Client: The target is the 10 kDa chaperonin from Thermomonosporaceae.

Target sequence: MAIEEIGLKQGTQTYIDKEMKIGLVGARKGNNDRPPEVALYVKDDRERDLILRPGDTFLVGNQTWRLERVDEAGVDKLGAVFARIE

Starting minibinder: SNPDVDGLAEIAKVLQKLVRAVEEAVEAGVPEEELPPDPELILQGLEALLRNIEEGLEEYAGDEESVRRLRALRALVQELIRRTRAVLERLARQ

A model of the two together, with the target as the first chain:
Amino acid sequence: MAIEEIGLKQGTQTYIDKEMKIGLVGARKGNNDRPPEVALYVKDDRERDLILRPGDTFLVGNQTWRLERVDEAGVDKLGAVFARIE
Amino acid sequence: SNPDVDGLAEIAKVLQKLVRAVEEAVEAGVPEEELPPDPELILQGLEALLRNIEEGLEEYAGDEESVRRLRALRALVQELIRRTRAVLERLARQ
Repeated sequence: MAIEEIGLKQGTQTYIDKEMKIGLVGARKGNNDRPPEVALYVKDDRERDLILRPGDTFLVGNQTWRLERVDEAGVDKLGAVFARIE
Repeated sequence: SNPDVDGLAEIAKVLQKLVRAVEEAVEAGVPEEELPPDPELILQGLEALLRNIEEGLEEYAGDEESVRRLRALRALVQELIRRTRAVLERLARQ
């Protein structure tokens, strides 16, 4: 069974299925005082903004996803990796 | 319609909401370490969005409607950057 992961660059969106999507609004790496964080836009039958740290879970429709990490996603760009856990 | 420009507009709308929220929290005296979201997170998102908008202006240069929308988004994002930097400066004085 393949583990479903997706990566997003800041300022981009992707569809989870034909009608549901997520958008990486912002991302920052952690420092000594604060862990890494992302701001995520989620659209299923509703729209909402989430502030997430690695390990946090969230719903898209009835699917459970988790923020895995904040990564370098190319030259001068941050991204985030998300995994479906249900 | 241009789905790429639509996506940028959706993200700009979220960032605008977040800037307003953090401005209101700082005005209410919420300490920096208690702000969700971190204003630096907002600034990083705005700067990434600005780069994506500028790439879109090059990519869609022949599409008058898209260029018009992207220029409006750029102006909004530049304003949001100025406002977020003002929030950060105000927090540094606390």

Consultant: All structures and binding effects here are computed predictions, not experimental measurements.

Client: What happens with V14F and L18V, in the binder's first helix?

Consultant: They are predicted to impair binding severely. Binder V14 normally rests against target V25, Y41 and D49, while L18 grazes target V25 and A39. The mutant has no reliable placement, so crowding by phenylalanine is only a guess.

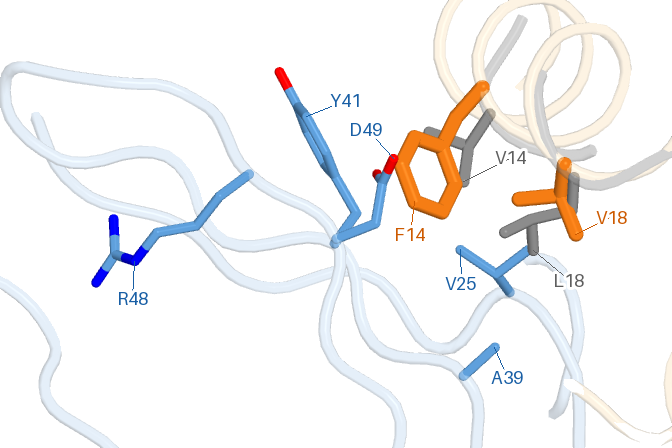
V14F and L18V overlaid on the earlier pose near target V25, A39, Y41 and D49, with old side chains gray, new ones orange and target residues blue. Here and below, any dashes link polar atoms that lie close in one sampled model; the discussion ignores those that don't recur across predictions.

Client: And V14F with G45T?

Consultant: This mutant also scores far below the incumbent, still the starting design. G45, in the second helix, lies near target Q10, V25 and G26. Again no dependable pose emerges. The shared V14F is suspect, but neither mutant isolates it.

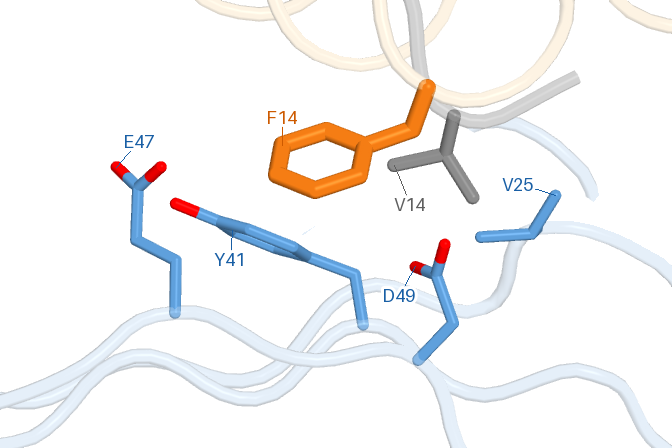
V14F beside target V25, Y41, E47 and D49.

Client: What about E10H and E55R, one in each helix?

Consultant: The predicted effect is negative. Binder E10 gives up a hydrogen bond to target Q13 and a salt bridge to K21, and E55 loses its bridge to target K77. Removing acids that face lysines plausibly explains the cost.

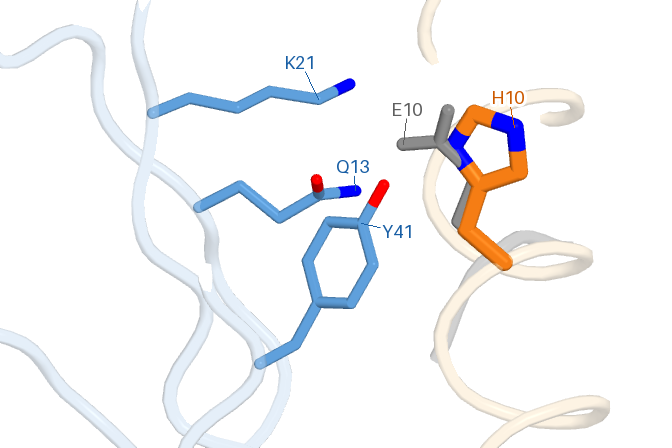
E10H with target Q13, K21 and Y41.

Client: How does Q44G fare alone?

Consultant: It is predicted to improve binding and gives us a new incumbent. This second-helix glutamine only brushes target Q10 and A27, and glycine stays near Q10. Binder N52 loses a hydrogen bond and E55 its salt bridge, so the contacts don't explain the gain.

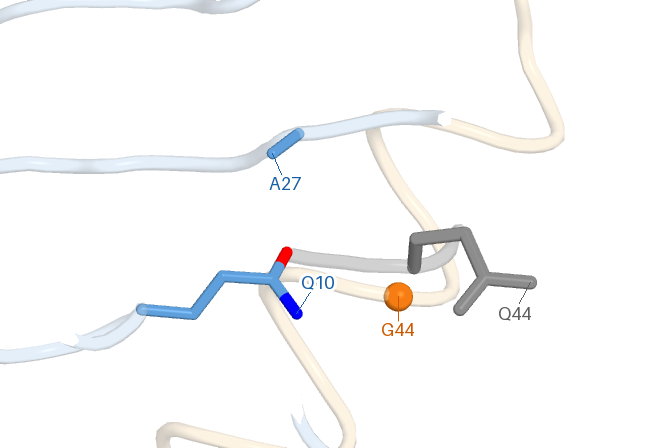
Q44G near target Q10 and A27.

Client: What if we add P37Y and L41F?

Consultant: The pair is predicted to be very harmful. Binder position 37, in the loop, skims target I51 either way. L41, in the second helix, nestles against target G26, A27, R28, E37 and V38. Phenylalanine also reaches A39, but binder G7 loses its backbone hydrogen bond to target Q13. Touching more residues need not mean fitting better.

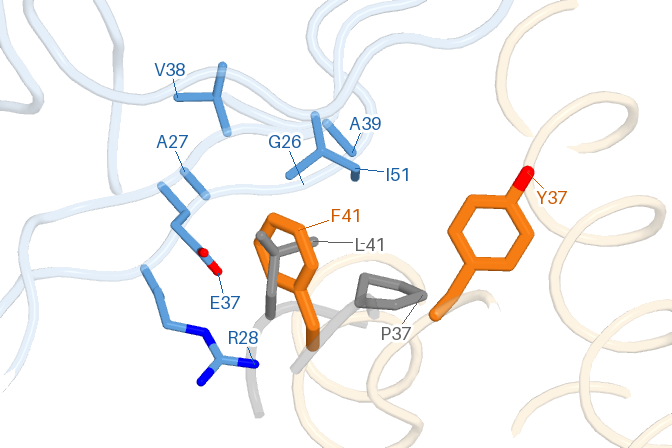
P37Y and L41F with target G26, A27, V38, A39 and I51.

Client: And the smaller L41V?

Consultant: It scores far below the incumbent. The mutant cannot be placed on the target with confidence. Valine is shorter and less suited to helices, so it may fail to reach the strands that leucine covers.

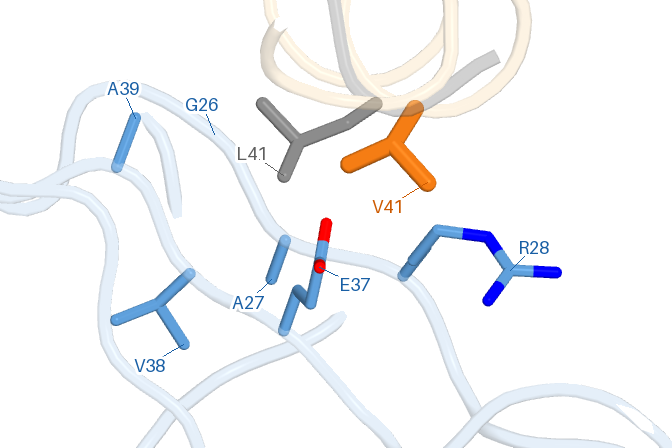
L41V overlaid on the earlier pose, by target G26, A27, R28, E37 and V38.

Client: What do L18Y and R51E do?

Consultant: Their predicted effect is positive, and both join the incumbent. Where leucine hardly reaches, binder Y18 lies against target V25, A39 and D49 and hydrogen-bonds to D49. In the second helix, R51E trades a hydrogen bond to target D76's backbone for a salt bridge with K77, turning likely repulsion into attraction. Either edit, or both, could be responsible.

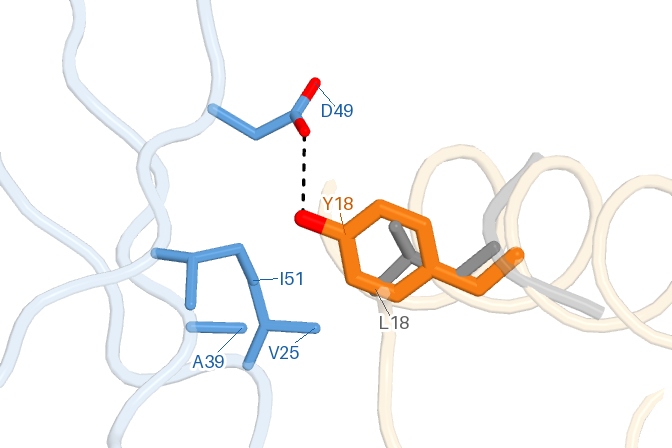
L18Y among target V25, A39, D49 and I51.

Client: How about E10R with L41F?

Consultant: That is predicted to impair binding greatly. Binder R10 gains a salt bridge to target E47, but puts positive charge beside target K21, the glutamate's former partner. Binder F41 contacts target R28 instead of E37, and binder G7 and G45 lose backbone hydrogen bonds.

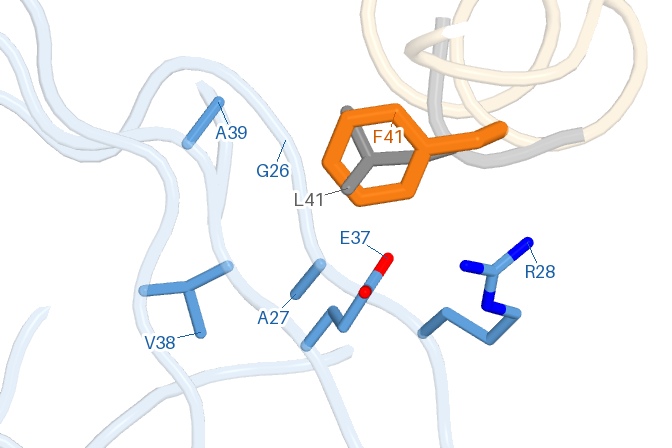
L41F facing target G26, A27, R28, E37, V38 and A39.

Client: And L41F by itself?

Consultant: It is predicted to be harmful. The ring again exchanges target E37 for R28, while hydrogen bonds to target Q13 and Q10 disappear. Together with the valine result, this suggests a site that suits leucine's particular size and shape.

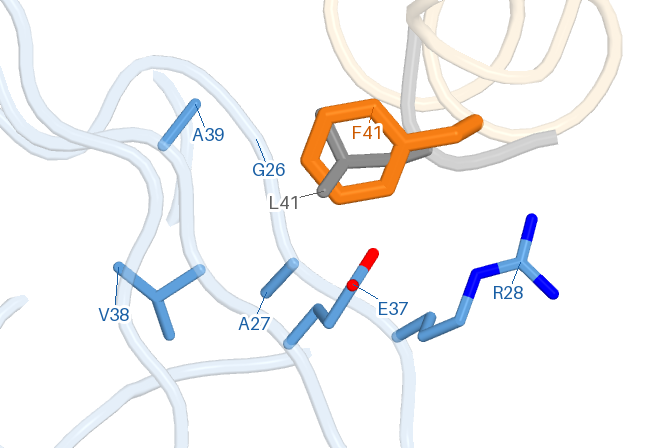
L41F alone, with target G26, A27, R28, E37, V38 and A39.

Client: What comes of V14D and E51Y?

Consultant: The predicted effect is strongly negative. Binder D14 still touches target V25, but brings an acid next to target D49, and binder Y18 loses its hydrogen bond there. Binder Y51 cannot keep the salt bridge to target K77. Both edits appear to spoil the charge matching.

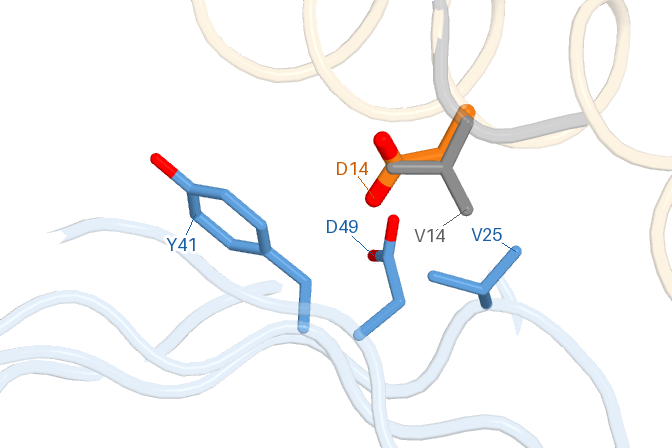
V14D next to target V25, Y41 and D49.

Client: Suppose we combine Y18M and L41F?

Consultant: The mutant scores far below the incumbent. Binder M18 retains target V25 but lets go of A39 and D49, having no hydroxyl for the hydrogen bond. Binder F41 makes its earlier exchange of contacts. The drop exceeds that of L41F alone, suggesting the tyrosine matters.

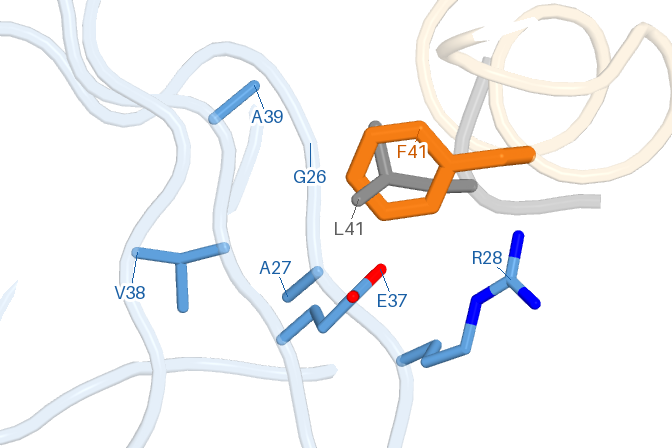
L41F against target G26, A27, R28, E37, V38 and A39.

Client: What about G44N and G45A, in the second helix?

Consultant: Together they are predicted to impair binding. Binder N44 gains a hydrogen bond to target A27's backbone, but position 45 loses its backbone bond to target Q10. Glycines may let this helix approach more closely.

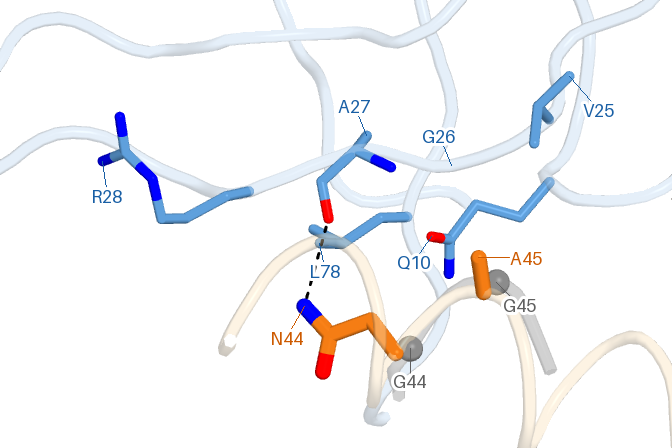
G44N and G45A near target Q10, V25, G26 and A27.

Client: And E10N?

Consultant: It is predicted to be harmless, scoring about level with the incumbent, which keeps E10. Asparagine gives up the links to target K21 and Q13, but hydrogen-bonds to target Y41 and removes an acid near target E47. These changes may cancel out.

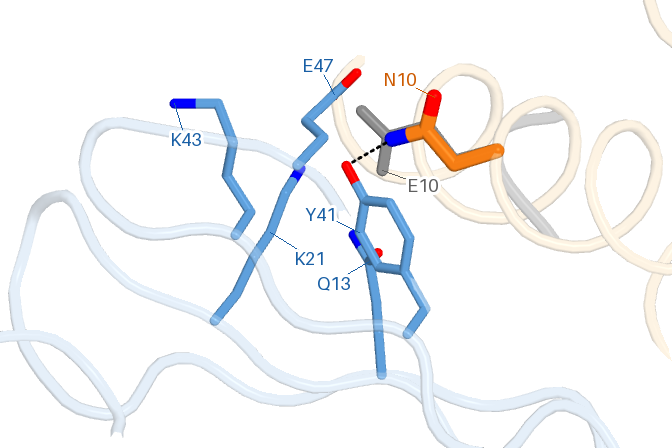
E10N with target Q13, K21, Y41 and E47.

Client: How do V14I and Y18H compare?

Consultant: They are predicted to be very harmful. Binder I14 keeps target V25 and touches Y41 in place of D49. Binder H18 still meets target D49, but without the hydrogen bond or the contacts with V25 and A39. Binder I11 also leaves target V25, so poorer coverage of this hydrophobic patch is a likely cause.

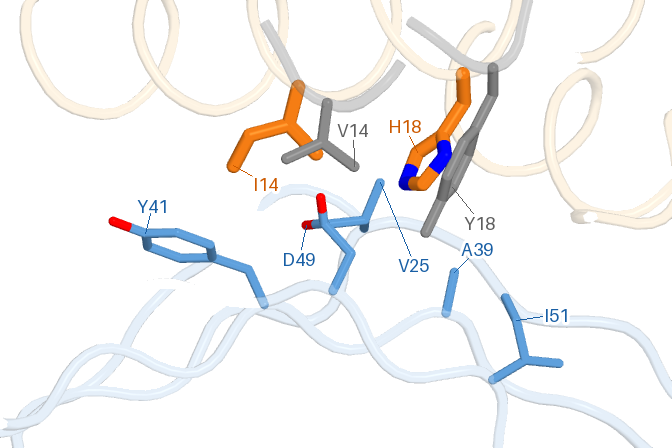
V14I and Y18H by target V25, A39, Y41 and D49.

Client: What about I11A with Y18M?

Consultant: The predicted effect is large and negative. In the first helix, I11 covers target G11, T12 and V25, whereas alanine scarcely reaches V25. Binder M18 holds only target A39. Both edits thin the packing, and their shares cannot be separated.

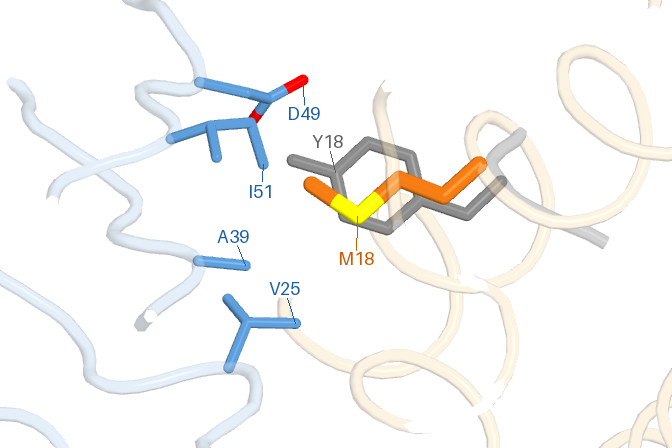
Y18M beside target V25, A39, D49 and I51.

Client: And G44T with E51W?

Consultant: This mutant scores below the incumbent. Binder T44 hydrogen-bonds to target A27's backbone, while binder W51 leans on target K77 without a salt bridge. Apparently the new contacts don't repay the loss of the charge pair, the glycine, or both.

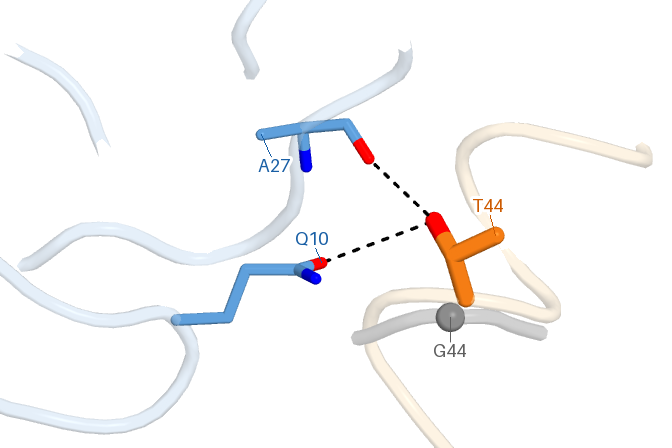
G44T alongside target Q10 and A27.

Client: What happens with L8Y and P37Y?

Consultant: They are predicted to be helpful, and the incumbent takes both. Position 8, in the first helix, only grazes target G11 before and after. Binder Y37 now settles against target I51, as does binder Y18, and binder P3 replaces G7 and E10 in bonding to target Q13. Covering I51 may explain the gain, though P37Y is never tested alone.

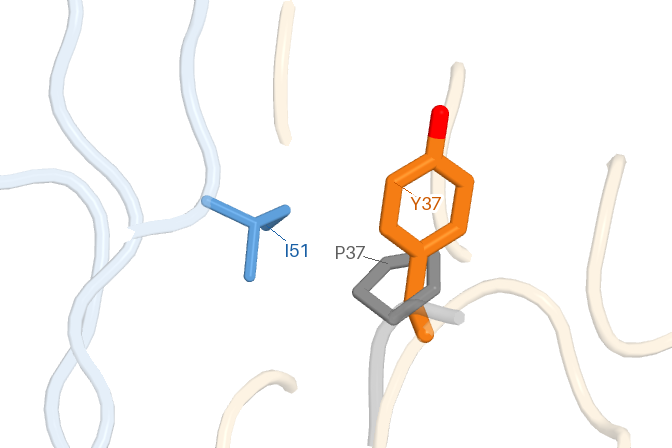
P37Y with target I51.

Client: How about G7F with L41F?

Consultant: They are predicted to impair binding sharply. The binder shifts, and its F41 has no stable contact with the target. First-helix position 7 brushes target Q10 instead of Q13, while binder P3 loses its hydrogen bond and E10 its salt bridge. The added bulk may displace the helices.

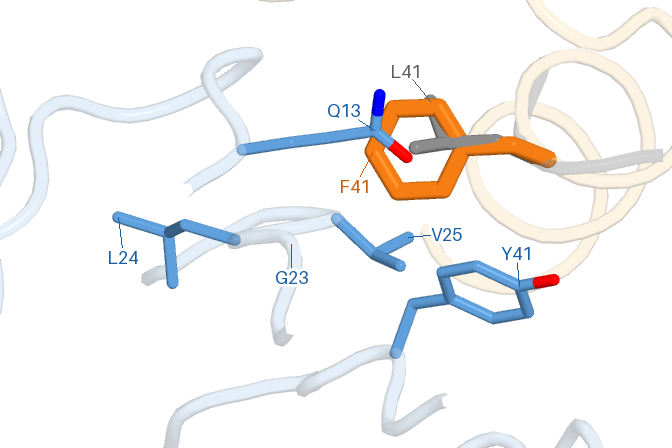
L41F with the old binder overlaid on the new pose, near target Q13, G23, L24, V25 and Y41.

Client: Which design comes out best overall?

Consultant: The one carrying L8Y, L18Y, P37Y, Q44G and R51E. It scores far above the start, and its interface is confidently predicted.

Its sequence: SNPDVDGYAEIAKVLQKYVRAVEEAVEAGVPEEELPYDPELILGGLEALLENIEEGLEEYAGDEESVRRLRALRALVQELIRRTRAVLERLARQ

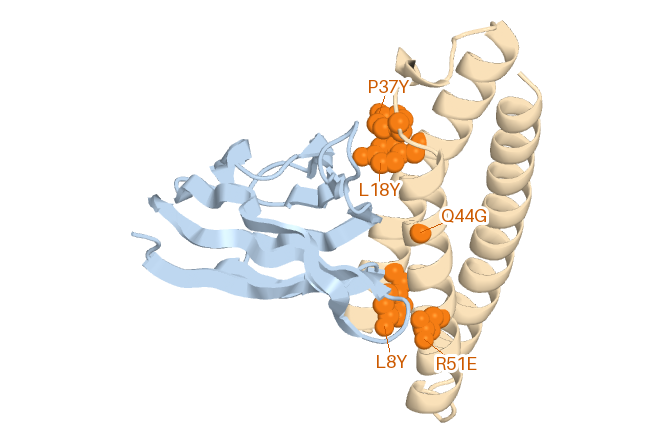
The final complex, with the target pale blue, the binder pale orange and side chains that differ from the start as orange spheres.

Client: So what does this target want from a binder?

Consultant: The predictions favor closely fitted hydrophobic side chains over the target's strands. Binder I11, V14 and L15 gather around target V25, and binder L41 covers target G26, A27, E37 and V38. Tyrosine at binder position 18 combines packing with a hydrogen bond to target D49, and another at 37 joins it against target I51.

Around that core, they favor glycines at binder positions 44 and 45 and complementary charges: binder E51 for target K77, binder K17 for target D49, and binder D38 for target R28 and R34. Binder position 10 accepts glutamate or asparagine.

The clearest things to avoid are phenylalanine and valine at binder position 41. Paired edits also argue, less directly, against replacing the binder's V14 or Y18, shrinking I11, enlarging those glycines or removing the acid at 51.